Shaping a nanobody against an FeS cluster biogenesis domain-containing protein

How can a binder cover exposed hydrophobic side chains while also satisfying the polar groups between them? That is the problem posed by this site on an FeS cluster biogenesis domain-containing protein, where strands, loops and the end of a helix mix nonpolar patches with acids, hydroxyls and open backbone.

The target sequence: MLTLTDNARTAVEALTEQSGLPAESGGLRIAQQDTGAFDLALVTGPAPGDDVVEAGGARVYVDERTSATLASQQLDVEAAGNGSAFTLTPQP

The starting nanobody: EVQLVESGGGLVQPGGSLTLSCAASGFTYGVQETAWYRQAPGKKRELVAAIFISGSTEYMDSVKGRFTISRDNAKNSVYLQMNSLRAEDTAVYYCARFDGYGTFELSWGQGTLVTVSS

Backbone model:
Amino acid sequence: MLTLTDNARTAVEALTEQSGLPAESGGLRIAQQDTGAFDLALVTGPAPGDDVVEAGGARVYVDERTSATLASQQLDVEAAGNGSAFTLTPQP
Amino acid sequence: EVQLVESGGGLVQPGGSLTLSCAASGFTYGVQETAWYRQAPGKKRELVAAIFISGSTEYMDSVKGRFTISRDNAKNSVYLQMNSLRAEDTAVYYCARFDGYGTFELSWGQGTLVTVSS
Repeated sequence: MLTLTDNARTAVEALTEQSGLPAESGGLRIAQQDTGAFDLALVTGPAPGDDVVEAGGARVYVDERTSATLASQQLDVEAAGNGSAFTLTPQP
Repeated sequence: EVQLVESGGGLVQPGGSLTLSCAASGFTYGVQETAWYRQAPGKKRELVAAIFISGSTEYMDSVKGRFTISRDNAKNSVYLQMNSLRAEDTAVYYCARFDGYGTFELSWGQGTLVTVSS
């Protein structure tokens, strides 16, 4: 299962609130394209079949076909000039 | 260098129409989710409309049936057609998208002002 660092949890919560998304269902969605690239998007809720990763008030939705790829990954964040820069790294 | 440039804002009467444009440059990958947000004075920023990489769209309830988001991949541009404008649509409109491969940063443009007034 994808995990979130404390920094990523805080960043997702802040971004969801700042973007005016529904407090009970808004979050960050991750899906892998056929090319292998990841698509990140802010969404109002899950797509059918999405896996949900909740940590406190942060919600990350993982596209059904992407869950296995992310099962050993950790969502982290580093500071950037305009806010959050999310990264996917192997779990410790 | 990633850049998003909004244009098309202006002063319009209630019931009028405007088309906003968001031109993207410097992104490593062409098509990603792109969304329009707006922020009125003294209010929090709110999501207006989004177009996902699949082509599907989402709209906030108050703009459904009046606003249409679309994109032109050849021009790396996303558009917001705004019809039947109301005074409450007055705001600075921003486009935003994630950029990256490995590191994903939400990028924002500088905004374009839409004023709906008599």

Residues are numbered sequentially along each chain, not by an antibody scheme. Every structure and effect described here comes from a computed prediction of the interface, not from measurement.

Q: Judge the E58L mutant: does predicted binding to the target drop?

A: Yes, it drops. Glu58, in the binder's CDR2, lies against target Thr44 and hydrogen bonds to it. Leucine cannot make that bond, which may explain the loss, though the mutant's placement is too uncertain to show its contacts. The starting design stays.

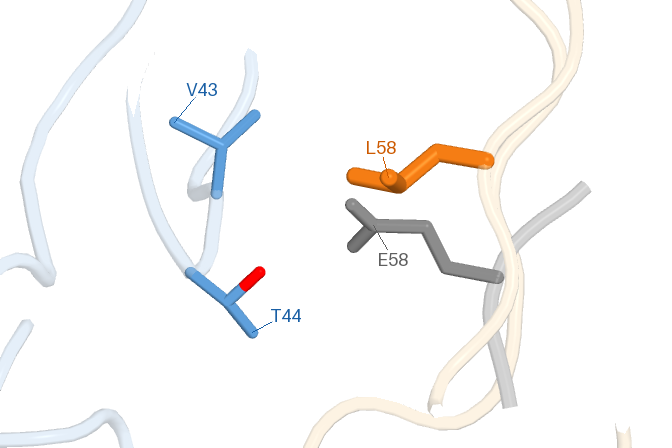
E58L near target Val43 and Thr44, with the old side chain gray, the new one orange and target residues blue. Only one of the repeated predictions is pictured each time, with dashes for its possible hydrogen bonds; the text counts only contacts that most of the models share.

Q: Is I53S an upgrade over the best design so far?

A: Yes, it is a predicted upgrade. Ile53 in CDR2 rests against target Gln33 and Asp39, both polar. Serine keeps these contacts and adds side-chain and backbone hydrogen bonds to Asp39, so a hydroxyl probably suits this acid better than a hydrocarbon does. Elsewhere, binder Gln32 gains a bond to the backbone of target Phe38, while binder Glu105 leaves target Ala85. I53S is carried forward.

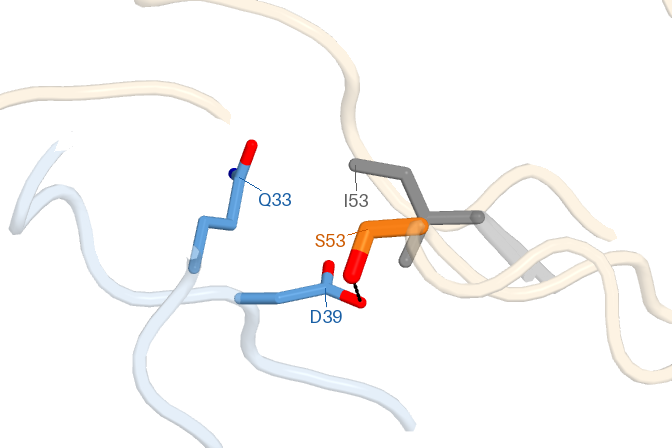
I53S beside target Gln33 and Asp39.

Q: Does E33I make the nanobody a worse binder than the best design so far?

A: Yes, it is predicted to bind far worse. Glu33 in CDR1 touches target Ala41 and bonds through its backbone to target Asp39. With isoleucine, no reliable arrangement of the complex emerges. A branched, wholly nonpolar side chain may fit poorly so near the acid.

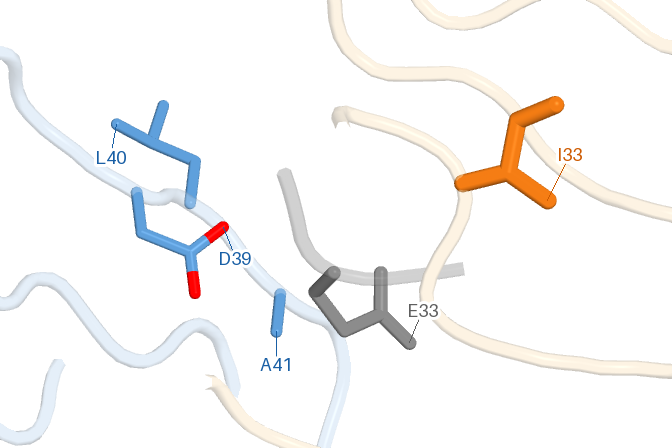
E33I laid onto the earlier design's pose, with target Asp39, Leu40 and Ala41.

Q: Judge the Q32K mutant: does modelled binding fall?

A: No, it holds steady. Glutamine and lysine at this CDR1 position both hydrogen bond to the backbone of target Phe38, suggesting that either donor will serve. Binder Ser53 loses some packing against target Asp39 at no evident cost. Gln32 is retained.

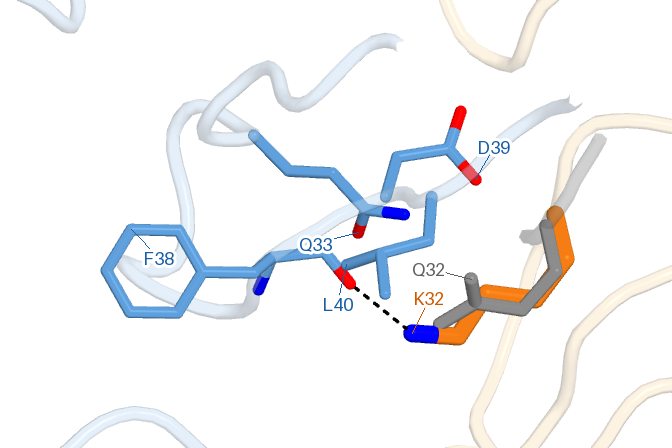
Q32K with target Gln33, Phe38, Asp39 and Leu40.

Q: Is E58D a step up from the best design so far?

A: Yes, predicted binding improves. Aspartate preserves this CDR2 position's contact and hydrogen bond with target Thr44 and adds a bond to that residue's backbone. The shorter side chain seems to position the carboxylate better. Binder Met60 also meets target Pro22, while binder Gln32 loses its bond to target Phe38. E58D joins I53S.

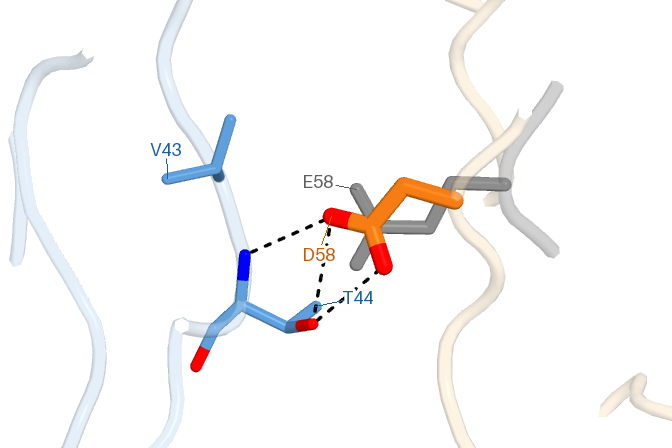
E58D beside target Val43 and Thr44.

Q: After E33R, is the nanobody expected to bind worse?

A: Yes, far worse. Arginine still touches target Ala41, but the backbone bond to target Asp39 disappears. Binder Ser53 loses its packing against target Gln33 and Asp39, as does binder Met60 against target Pro22. A positive charge might look attractive near an aspartate, yet this long side chain appears to unsettle its neighbours.

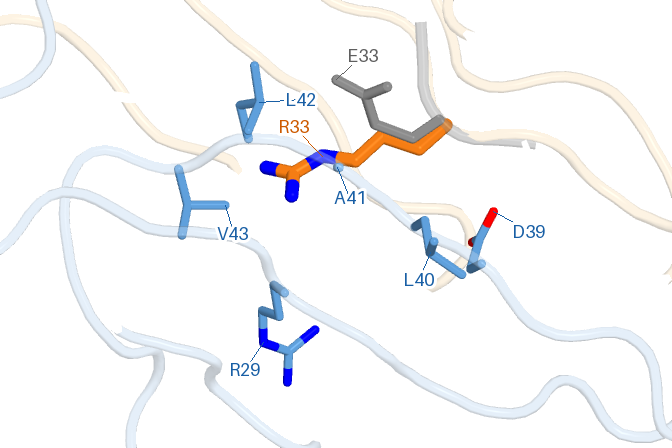
E33R among target Arg29, Asp39, Ala41 and Val43.

Q: Consider F52W: does computed binding drop?

A: Yes, it drops. Phe52 in CDR2 covers target Ala41 and Val43. Tryptophan covers them too and extends to target Arg29 and Asp39, but binder Asp58 loses its whole hold on target Thr44. The larger ring apparently gains surface at the expense of more useful hydrogen bonds.

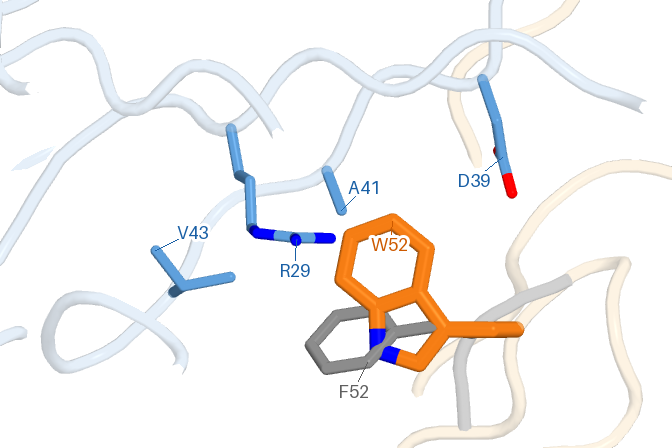
F52W with target Arg29, Asp39, Ala41 and Val43.

Q: Is T103Y an upgrade for binding?

A: No, it is a large predicted downgrade. Thr103 in CDR3 sits against target Thr87, next to the backbone pairing between binder Phe104 and target Phe86. The tyrosine mutant cannot be placed with confidence. Its ring may be too bulky where the chains run so close.

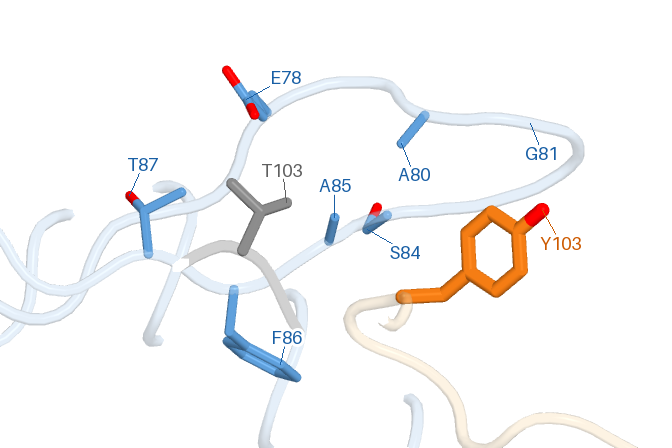
T103Y laid onto the earlier design's pose, near target Glu78, Ala85, Phe86 and Thr87.

Q: Does T103L leave a weaker binder than the best design so far?

A: Yes, it is predicted to be much weaker. Threonine's contact with target Thr87 again gives way to an uncertain complex. Leucine is smaller than tyrosine, so aromatic bulk cannot be the whole explanation. Both lack threonine's compact, beta-branched shape, which favors an extended backbone and may matter here.

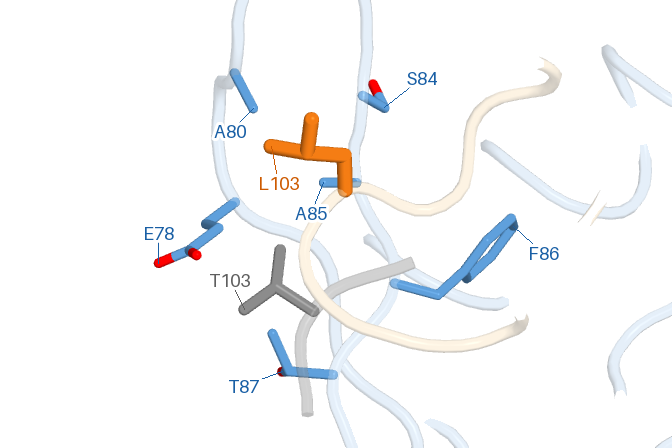
T103L laid onto the earlier design's pose, near target Ala85, Phe86 and Thr87.

Q: Judge the E105D mutant: does predicted binding decline?

A: Yes, sharply. Glu105 in CDR3 reaches target Ala80 and Ala85, whereas aspartate reaches only Ala85. Binder Met60 also parts from target Pro22. Since the charge is unchanged, side-chain length is the likely issue.

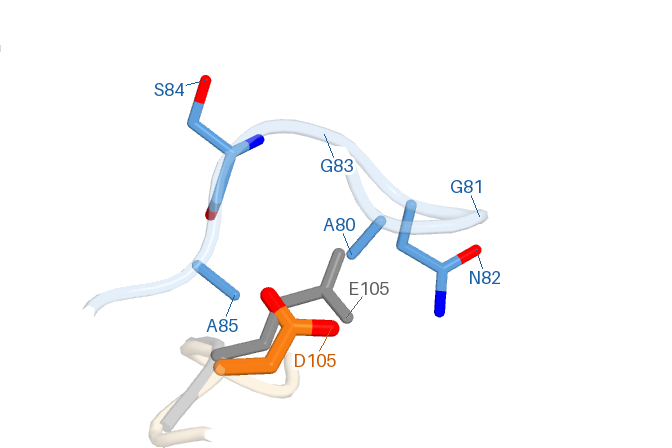
E105D beside the target stretch from Ala80 to Ala85.

Q: Does T103N improve on the best design so far?

A: No, it is a downgrade in modelled binding. Asparagine only grazes target Glu78, Ala85, Phe86 and Thr87, and binder Met60 loses target Pro22. A small polar replacement seems less disruptive than leucine or tyrosine, but it does not reproduce threonine's fit against target Thr87.

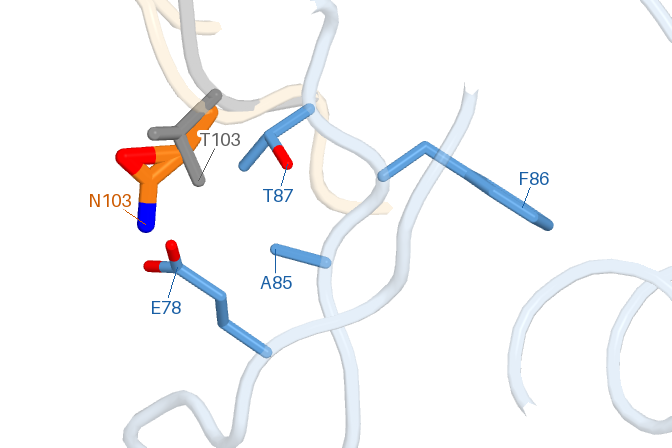
T103N with target Glu78, Ala85, Phe86 and Thr87.

Q: Is the nanobody a worse binder after F104L?

A: Yes, it is computed to bind far worse. Phe104 in CDR3 lays its ring against target Phe38 and Leu40 while its backbone pairs with that of target Phe86. The leucine mutant has no dependable placement. Hydrophobicity alone seems insufficient, and the broad, flat ring may be needed to seat the loop.

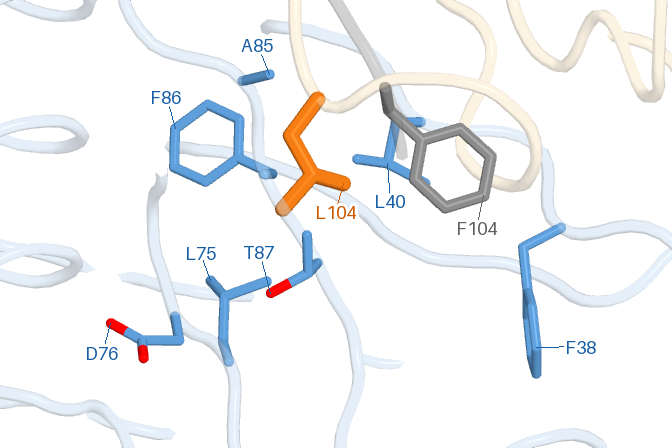
F104L laid onto the earlier design's pose, near target Phe38, Leu40 and Phe86.

Q: Take F52S: does predicted binding fall?

A: Yes, it falls. Serine gives up target Ala41 and Val43 and merely brushes target Asp39. Binder Asp58, Met60 and Phe98 each lose some packing, and binder Glu33 now lies close to the like charge of target Asp39. With tryptophan also unfavorable, phenylalanine looks well sized for this nonpolar patch.

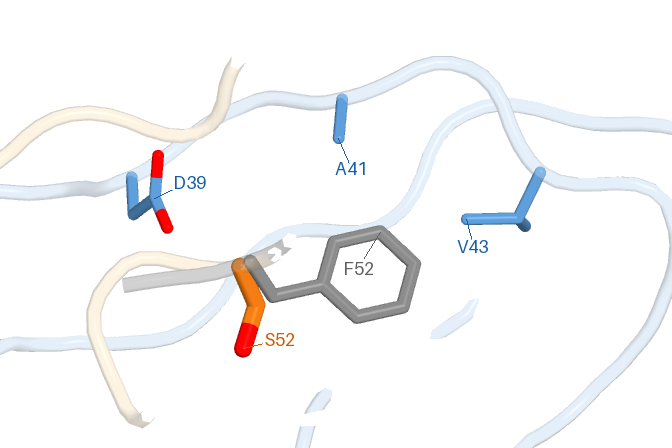
F52S with target Asp39, Ala41 and Val43.

Q: Is L106I an upgrade over the best design so far?

A: No, it is a steep downgrade in predicted binding. Leu106 in CDR3 makes only glancing contact with target Leu42, yet the isoleucine mutant yields no trustworthy complex. The contacts do not explain so large an effect.

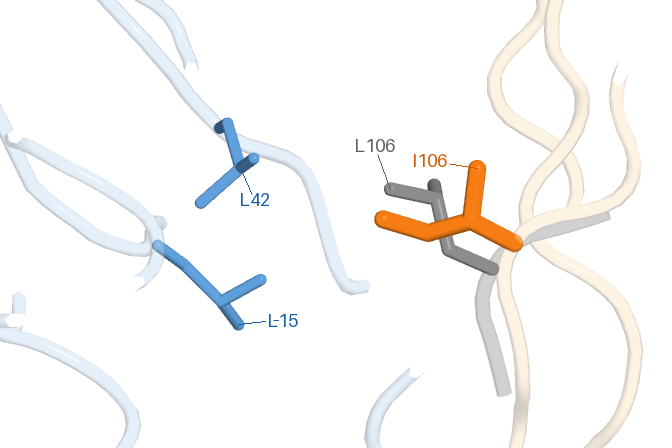
L106I near target Leu15 and Leu42.

Q: Does G102N make the nanobody bind worse?

A: No, it is predicted to bind about the same. Glycine and asparagine at this CDR3 position both skim target Phe86, Thr87 and Leu88. There seems to be room for a side chain but little for the amide to gain, and Gly102 stays.

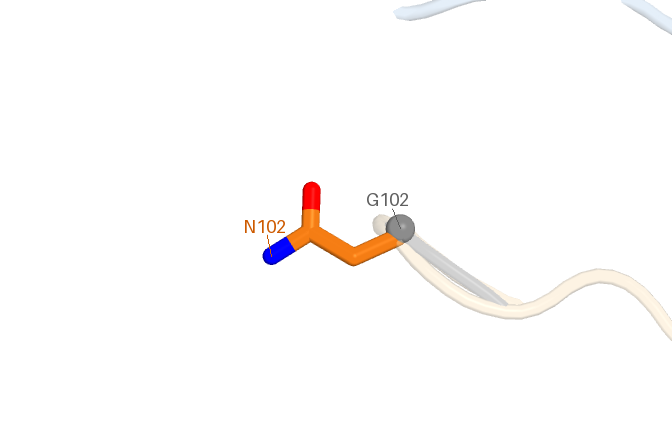
G102N, with no target residue close enough to be drawn.

Q: Judge the E33T mutant: does computed binding drop?

A: No, it climbs. Threonine keeps the contact with target Ala41 and the backbone bond to target Asp39, and adds a side-chain hydrogen bond to that aspartate. It also removes a negative charge near the acid. Isoleucine is similarly branched but fares badly, which points to the hydroxyl and smaller size as the likely advantages. E33T is carried forward with I53S/E58D.

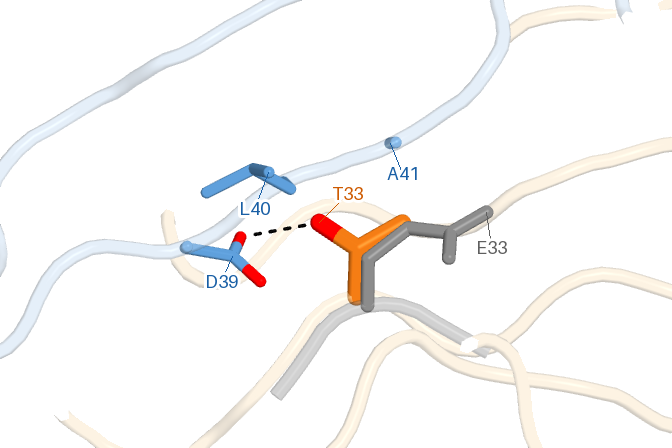
E33T beside target Asp39, Leu40 and Ala41.

Q: Is D58G a step up for binding?

A: No, it is predicted to be a large step down. Glycine makes no lasting contact with the target, so the hydrogen bonds and packing at target Thr44 vanish. Binder Met60 also loses target Leu21, and new contact between binder Phe104 and target Phe86 does not compensate. As with E58L, losing the carboxylate is the probable cause.

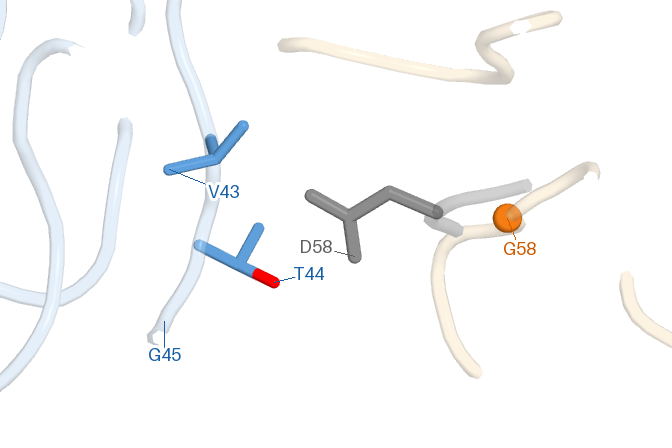
D58G near target Val43, Thr44 and Gly45.

Q: After T33H, does the nanobody bind worse than the best design so far?

A: Yes, its modelled binding is far worse. Histidine retains the contact with target Ala41 and the backbone bond to target Asp39, but loses the side-chain bond. Binder Met60 leaves target Leu21, although binder Lys44 gains a salt bridge with target Glu17. The ring probably cannot put a donor where threonine puts its hydroxyl, and Thr33 stays.

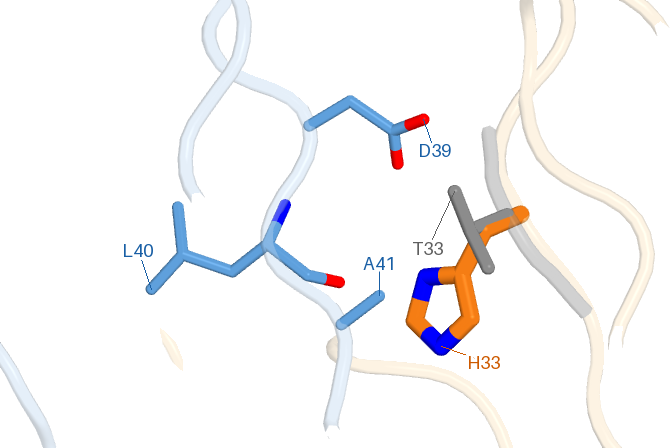
T33H beside target Asp39, Leu40 and Ala41.

The best design overall is E33T/I53S/E58D. It is predicted to bind far better than the starting nanobody, with moderate confidence in the modelled interface.

Its sequence: EVQLVESGGGLVQPGGSLTLSCAASGFTYGVQTTAWYRQAPGKKRELVAAIFSSGSTDYMDSVKGRFTISRDNAKNSVYLQMNSLRAEDTAVYYCARFDGYGTFELSWGQGTLVTVSS

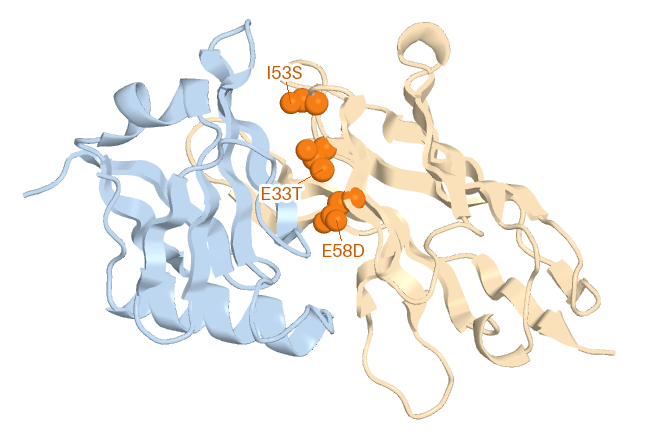
The whole final complex, with the target pale blue, the binder pale orange and the side chains of E33T/I53S/E58D as orange spheres.

What does this target want from a binder? At its polar points, the predictions favor short side chains that hydrogen bond: binder Thr33 and Ser53 for target Asp39, and binder Asp58 for target Thr44. Over its nonpolar strand surface they favor phenylalanine, with binder Phe52 on target Ala41 and Val43, and binder Phe104 on target Phe38 and Leu40. Binder Phe98 also covers these strands, and framework Leu47 and Met60 meet target Leu21, though no substitution tests those roles.

In CDR3, the predictions favor keeping a compact threonine at 103, glutamate's reach at 105 and leucine at 106. They disfavor isoleucine, arginine or histidine at binder position 33, loss of the acid at 58, a much larger or smaller residue at 52, and loss of the ring at 104.